# Reshaping a minibinder for a Streptomyces LexA-type protein

The starting design is a 92-residue helical minibinder that rests its third and fourth helices, along with part of its first, against a largely helical face of the target. That target is a LexA repressor DNA-binding domain-containing protein from an unclassified Streptomyces, possibly shown as a single domain.

Target sequence: MIRLKARGLLILESISSYIAVHGTGPTVREIGVMAGLSSTSSVVYQLAQLEAGGLLVRGTRSWSSVELTGSARRRLAAAQSATATQTPSG

Starting binder: MDPRFRRRLLRILREMFAFAERLAAEGSRRGRRAAAILRRAVEELEALPEGEEPDEEFDDLIVEAFAAFSQATRGEGVAPKFEAELLAPLPQ

Predicted complex (target, then binder):
Amino acid sequence: MIRLKARGLLILESISSYIAVHGTGPTVREIGVMAGLSSTSSVVYQLAQLEAGGLLVRGTRSWSSVELTGSARRRLAAAQSATATQTPSG
Amino acid sequence: MDPRFRRRLLRILREMFAFAERLAAEGSRRGRRAAAILRRAVEELEALPEGEEPDEEFDDLIVEAFAAFSQATRGEGVAPKFEAELLAPLPQ
Repeated sequence: MIRLKARGLLILESISSYIAVHGTGPTVREIGVMAGLSSTSSVVYQLAQLEAGGLLVRGTRSWSSVELTGSARRRLAAAQSATATQTPSG
Repeated sequence: MDPRFRRRLLRILREMFAFAERLAAEGSRRGRRAAAILRRAVEELEALPEGEEPDEEFDDLIVEAFAAFSQATRGEGVAPKFEAELLAPLPQ
């Protein structure tokens, strides 16, 4: 329950925070900076996995249209709760 | 890993491998290196059970394969094409 992989979680947190501040999604390059990933291939691969896994959706081909799905928001909330309280239900 | 994404990734890695093999046959050292890493990436993906999530070591291998391919094909424009294919909408 603690996480999808650490890089995936960090990317989701970064995108969520960026959208909250800017109202649109970040570019692939901006995601790399926020998540500490130095190569485009790493960012692209991680984004593709997250989108295929149902954690990200885009209204257009541009990443500015990216949004987290309900599943992604639930995973972020669970990760934040585990950090703050560590009171999982089981 | 999503089964449709797994299938797409496997296809892309195999195509990149075939390209790198041709470069290696033409004497490219970077092509030979990329082919070796891509071969390992294909084998590891084939060994990953459907539905199982890959670990970070698997992800690092895939990223290394793409990076090696990009280096071997610098100036040819093919590496960005394969990266774009990863981000294309998944087919039905």

Target Y45 lies among binder F5, D59, I62 and L86. On one side, binder D59 and D60 form salt bridges with target K5 and R7; on the other, binder L86 and L87 cover target V44. All structures and outcomes here are computed predictions, untested in the laboratory.

## 1. What does M1->Q/D59->E/L87->K do?

Binder M1 only grazes target Y45 and Q49, while D59 hydrogen-bonds to both and pairs with target K5. In helix 4, L87 lies against target V44, L47 and A48 and makes a backbone hydrogen bond with R58.

The mutant scores far below the starting design, which remains the current lead. No reliable binding pose emerges. Lysine's charge may suit the nonpolar patch poorly, though its effect is not isolated.

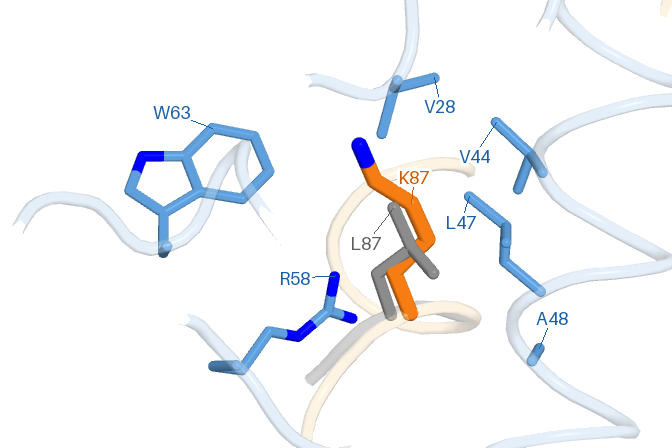
L87->K near target V44, L47 and A48, with the old side chain gray, the new one orange and target residues blue. The close-ups each come from a single predicted structure, whose polar contacts are dashed; the text counts only contacts that most of the models share.

## 2. How does M1->K/L90->I fare?

Both positions lie in the binder's terminal loops, where M1 brushes target Y45 and Q49 and L90 rests on target A52.

Predicted binding is weaker. Neither new residue keeps a steady contact, although binder F66 gains one with target Y45. Isoleucine branches closer to the backbone than leucine and may reach target A52 less easily.

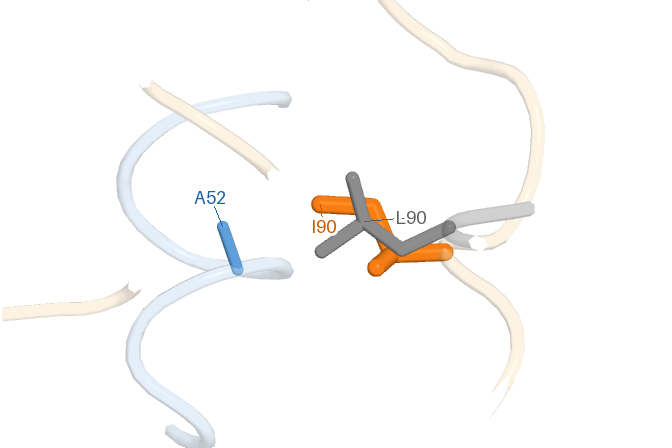
L90->I beside target A52.

## 3. What follows from L9->K/D59->T/D60->E?

Binder L9, in helix 1, skims target Y45. In helix 3, D59 and D60 supply the salt bridges to target K5 and R7.

The combination is computed to be highly unfavorable, and the binder cannot be placed with confidence. Adding a lysine and removing an acid could weaken attraction to this basic part of the target.

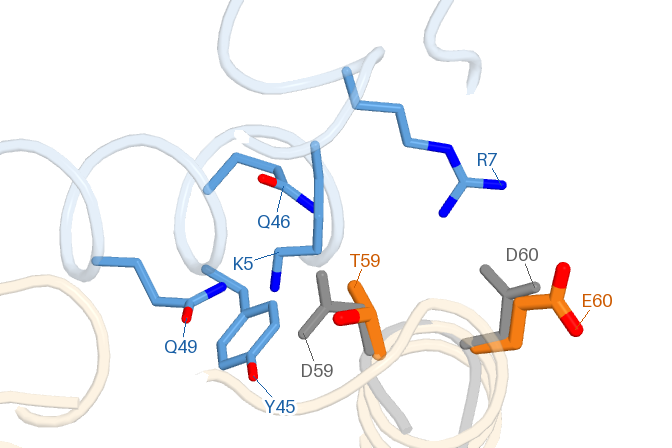
D59->T/D60->E laid onto the earlier pose, near target K5, R7 and Y45.

## 4. What happens with F66->M/L86->Y/P89->L?

F66 in binder helix 3 touches target S41, and L86 in helix 4 sits against target V44 and Y45. The binder's loop residue P89 just reaches target R61.

This mutant is far inferior by the score and has no dependable pose. Tyrosine may be too bulky at position 86, but losing a ring at 66 or proline's rigidity at 89 could also matter.

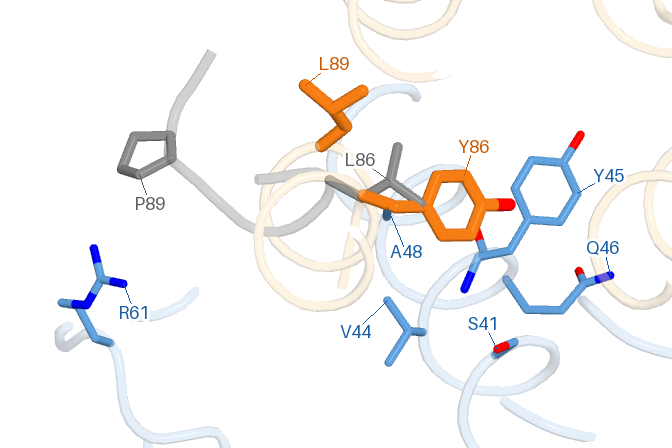
L86->Y/P89->L superimposed on the earlier pose, with target V44, Y45 and R61.

## 5. Where does L9->R/D60->T leave the design?

Binder L9 sits at the fringe of target Y45, and binder D60 pairs with target R7.

Predicted binding is much weaker, with no trustworthy placement. As in mutant 3, a positive charge arrives at position 9 while helix 3 loses an acid, so either change could be responsible.

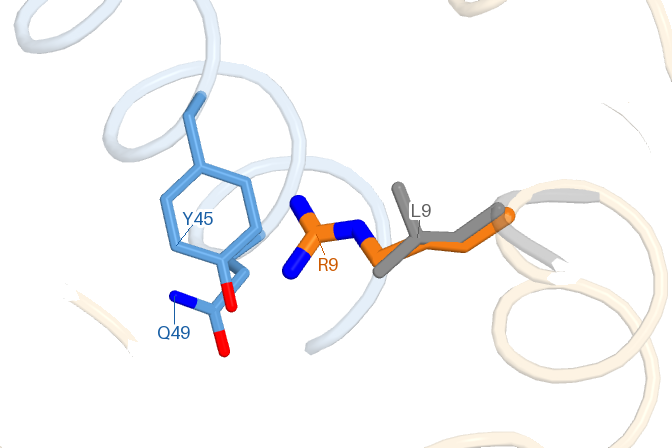
L9->R overlaid on the earlier pose, beside target Y45 and Q49.

## 6. What does I62->R do alone?

I62, in binder helix 3, presses against target Y45.

The mutant scores far below the current lead, and no convincing complex forms. A compact hydrophobic side chain probably fits against the tyrosine ring in a way that long, charged arginine cannot.

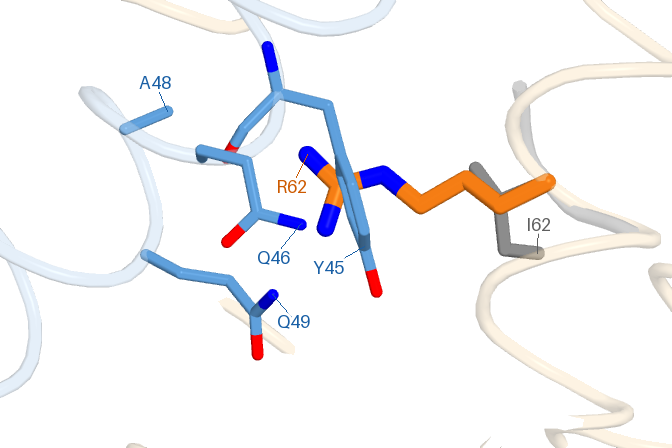
I62->R laid onto the earlier pose, near target Y45, Q46 and Q49.

## 7. How does D59->N/F66->Y/S70->D compare?

All three positions are in binder helix 3. D59 engages target K5, Y45 and Q49, F66 touches target S41, and S70 has no steady partner.

The mutant is superior by the score and becomes the current lead, carrying all three replacements forward. Binder N59 keeps the hydrogen bond to target Y45 but gives up the salt bridge. Y66 spreads over target S41, S42 and Y45, and D70 grazes target S39 and S41. Binder L9 also settles against target Y45, while V63 gains a backbone hydrogen bond with target S42. Closer seating on this target helix may outweigh the lost contacts with target K5, but no single replacement can be credited.

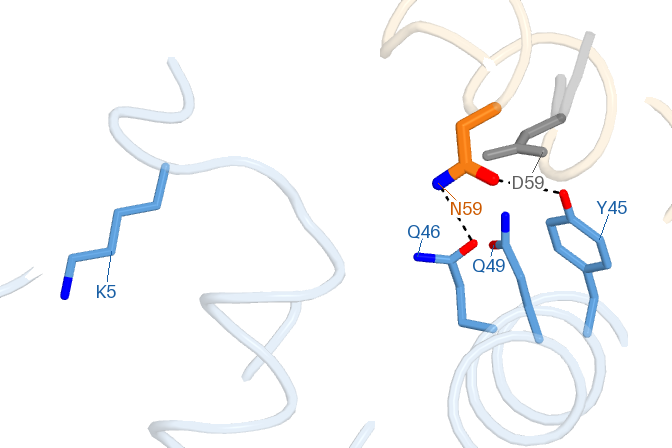
D59->N among target K5, Y45, Q46 and Q49.

## 8. What comes of Y66->N/E83->F?

Binder Y66 covers target S41, S42 and Y45. E83, in helix 4, hydrogen-bonds to target S41 and leans on V44.

The pair is computed to be very unfavorable and yields no reliable pose. Asparagine offers less surface than a ring, and phenylalanine's side chain cannot hydrogen-bond as glutamate does; both may loosen the hold around target S41.

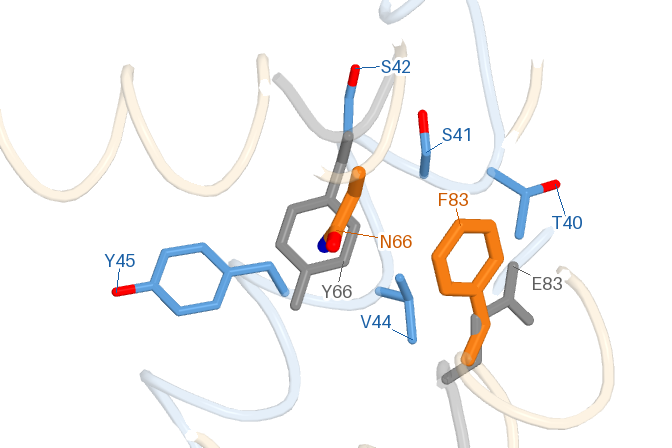
Y66->N/E83->F around target S41, S42, V44 and Y45.

## 9. What about V63->E/Y66->F/E83->R?

V63, in binder helix 3, nestles among target L37, S42, Y45 and Q46. Binder Y66 and E83 both meet target S41.

Predicted binding is much weaker. Yet E63 gains a salt bridge with target R7 and a hydrogen bond to Q46, F66 still touches target S41 and Y45, and R83 still bonds to S41. Partly burying a charge at position 63 may cost more than its new bonds repay, and the charge reversal at 83 could contribute.

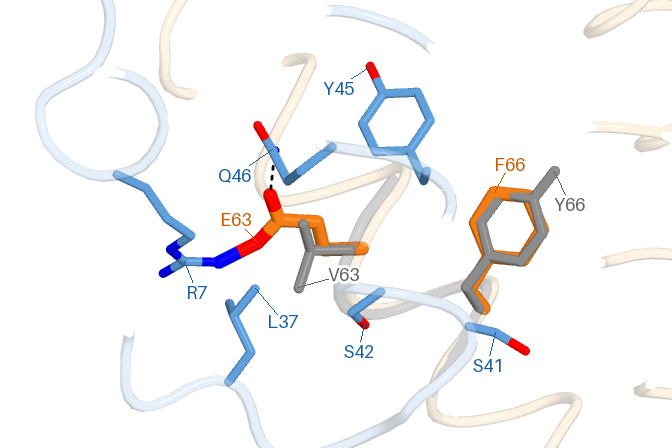
V63->E/Y66->F with target R7, S41, S42, Y45 and Q46.

## 10. How does N59->D/D70->M/L87->Y score?

Binder N59 hydrogen-bonds to target Y45, D70 brushes target S39 and S41, and L87 covers target V44 and A48.

It scores far below the current lead. D59 regains its salt bridge with target K5, M70 finds no stable partner, and Y87 contacts target V28, V44 and R58. Binder L9 and V63 both lose their packing against target Y45, suggesting a shift that the restored bridge cannot offset.

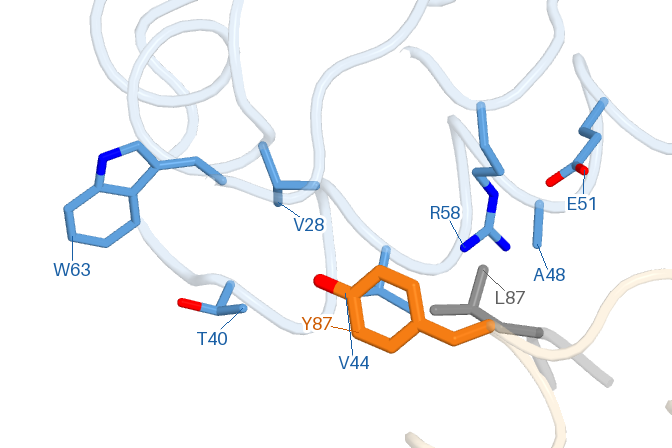
L87->Y near target V28, V44, A48 and R58.

## 11. What is the effect of E83->D?

Binder E83 hydrogen-bonds to target S41 and lies against S41 and V44. Aspartate carries the same charge on a shorter side chain.

On this lead, the replacement is far inferior by the score. D83 keeps those contacts. Elsewhere, binder A67 loses a backbone hydrogen bond with target S42 and E56 leaves target A6, while L87 gains a backbone bond with target R58. The local contacts do not explain so large a drop.

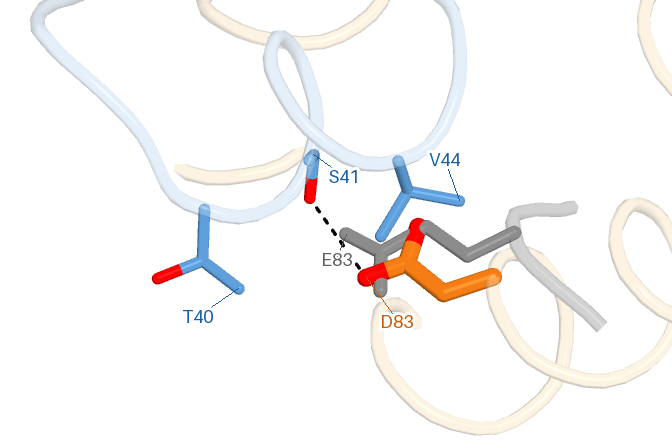
E83->D beside target T40, S41 and V44.

## 12. What does V63->T change?

Binder V63 fits among target L37, S42, Y45 and Q46. Threonine has nearly the same shape, with a hydroxyl in place of a methyl.

Predicted binding is much weaker. T63 stays on target S42 and hydrogen-bonds to Q46, but its packing against L37, Y45 and Q46 is gone. The site appears to value nonpolar contact above an added hydrogen bond.

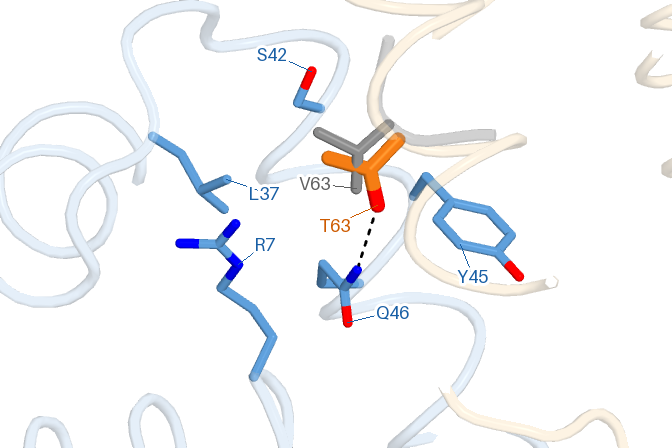
V63->T among target L37, S42, Y45 and Q46.

## 13. How does M1->A/I62->Q/E83->L turn out?

Binder M1 makes only glancing contact, I62 rests on target Y45, and E83 bonds to target S41.

The mutant scores far below the current lead, and its placement is uncertain. A polar group at 62 and a nonpolar one at 83 could each be mismatched with their target neighbors.

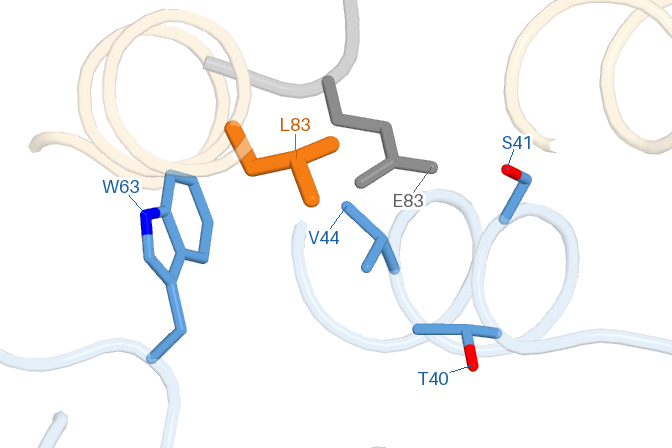
E83->L near target T40, S41, V44 and W63.

## 14. What does Y66->F do by itself?

Binder Y66 lies across target S41, S42 and Y45, and the replacement removes only its hydroxyl.

The change is computed to be favorable, and this mutant becomes the current lead. F66 touches the same residues, while binder E83 gains target T40 and L86 loses target A48. The ring seems sufficient, and the hydroxyl may have been costly to bury. This suggests that mutant 7's gain came from N59, D70 or both.

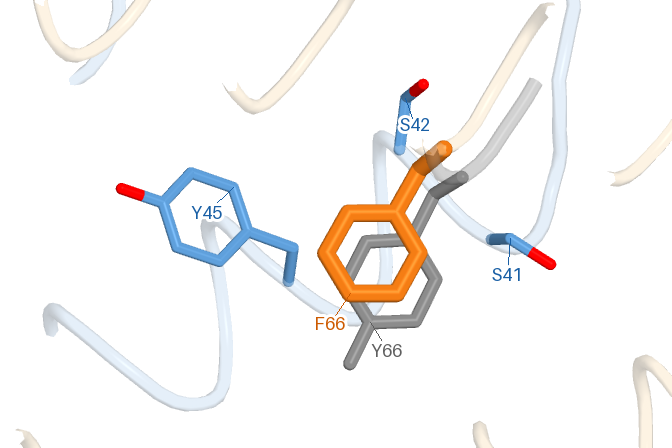
Y66->F against target S41, S42 and Y45.

## 15. What results from E83->D/L90->F?

Binder E83 now touches target T40, S41 and V44, with hydrogen bonds to S41. Binder L90 rests on target A52.

Predicted binding is stronger, and both replacements join the current lead. D83 retains a hydrogen bond to target S41, F90 only grazes target A52, and binder L87 gains contact with target W63. Since E83->D alone scores so poorly in mutant 11, its effect probably depends on context, with F90, F66 or both making the difference.

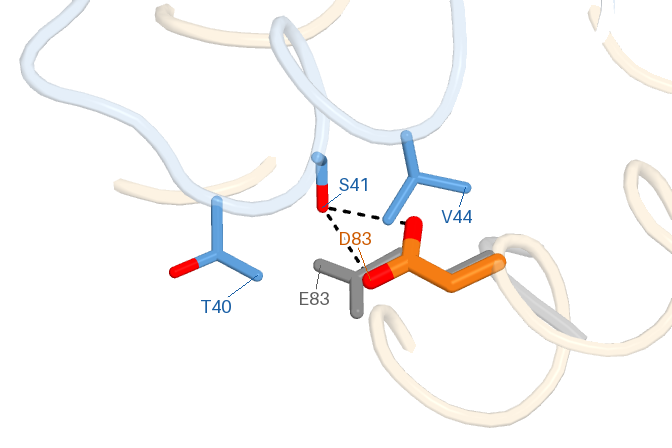
E83->D with target T40, S41 and V44.

## 16. How is I62->L received?

Binder I62 sits against target Y45. Leucine is equal in size but branches differently.

The mutant is far inferior by the score. L62 still touches target Y45, but binder D2 loses target A52, and E56 loses both target A6 and its salt bridge with R3. Isoleucine's exact shape may set the binder's angle, with consequences at the edges of the interface.

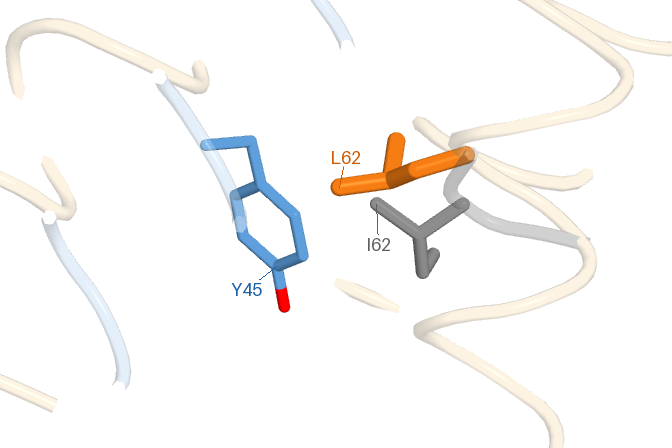
I62->L beside target Y45.

## 17. What happens with D2->N/E56->D/V63->T?

Binder D2, in the opening loop, touches target A52. In helix 3, E56 pairs with target R3 and contacts A6 and the backbone of R7, while V63 lies against target Y45 and Q46.

The mutant scores below the current lead. N2 adds a hydrogen bond to the backbone of target A52, D56 keeps only target A6, and T63 again trades packing for a bond to target Q46. Binder D60 also loses its bridge to target R3. Shorter reach at 56 and polarity at 63 are plausible causes.

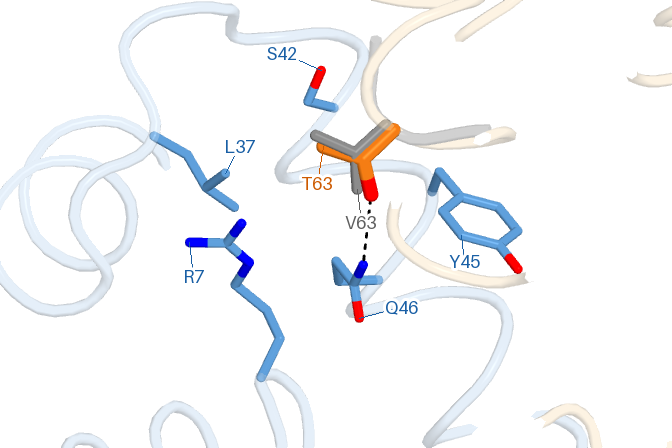
V63->T near target S42, Y45 and Q46.

## 18. How does L9->V/D70->S fare?

Binder L9 rests against target Y45, and binder D70 now hydrogen-bonds to target S39.

Predicted binding is much weaker. V9 has no steady contact, S70 merely brushes target S41, and binder D2 and E56 lose contacts at the edges. Both new side chains may be too short, though their effects cannot be separated.

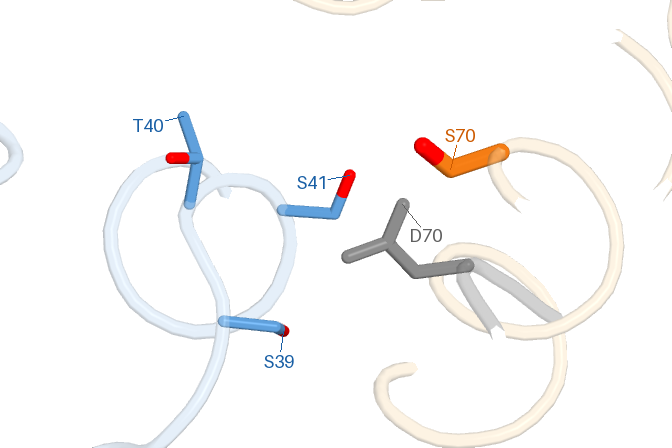
D70->S near target S39, T40 and S41.

## Which design comes out on top?

Mutant 15 is the overall best and scores far above the starting design. It carries D59->N/S70->D/E83->D/L90->F, with position 66 back at its original phenylalanine, and its interface is predicted with confidence.

Final binder: MDPRFRRRLLRILREMFAFAERLAAEGSRRGRRAAAILRRAVEELEALPEGEEPDEEFNDLIVEAFAAFDQATRGEGVAPKFDAELLAPFPQ

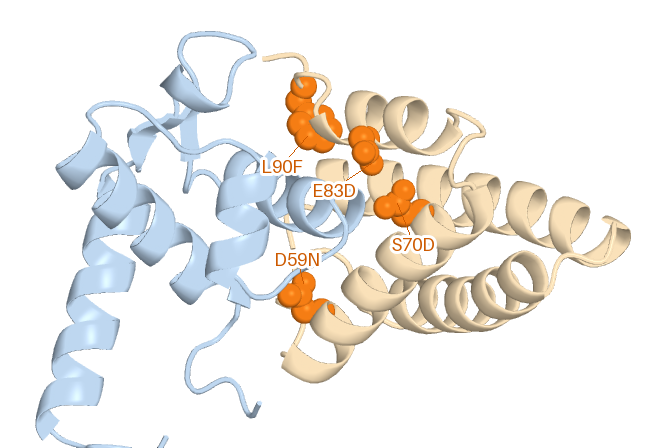
The whole final complex, with the target pale blue, the binder pale orange and side chains that differ from the start as orange spheres.

## What does this target want from a binder?

The predictions favor a close hydrophobic fit around target Y45, supplied by binder F5, L9, I62, V63, F66 and L86. Single replacements give the clearest preferences: isoleucine over leucine or arginine at 62, valine over threonine at 63, and phenylalanine over tyrosine at 66. Binder L87 extends this surface across target V44, A48 and W63.

Around that core, the favored design is polar. Binder E56 and D60 present acids to target R3 and R7, neutral N59 hydrogen-bonds to target Y45 and Q46, and D70 and D83 bond to target S39 and S41, respectively. Binder N59, D70, D83 and F90 are supported only in combination with other replacements.

The predictions argue against putting charged or polar side chains in the core, shortening those that reach target Y45, or removing the acids at binder positions 60, 70 and 83, though much of that evidence comes from combined replacements. An added salt bridge or hydrogen bond is not expected to help when it costs packing against target Y45.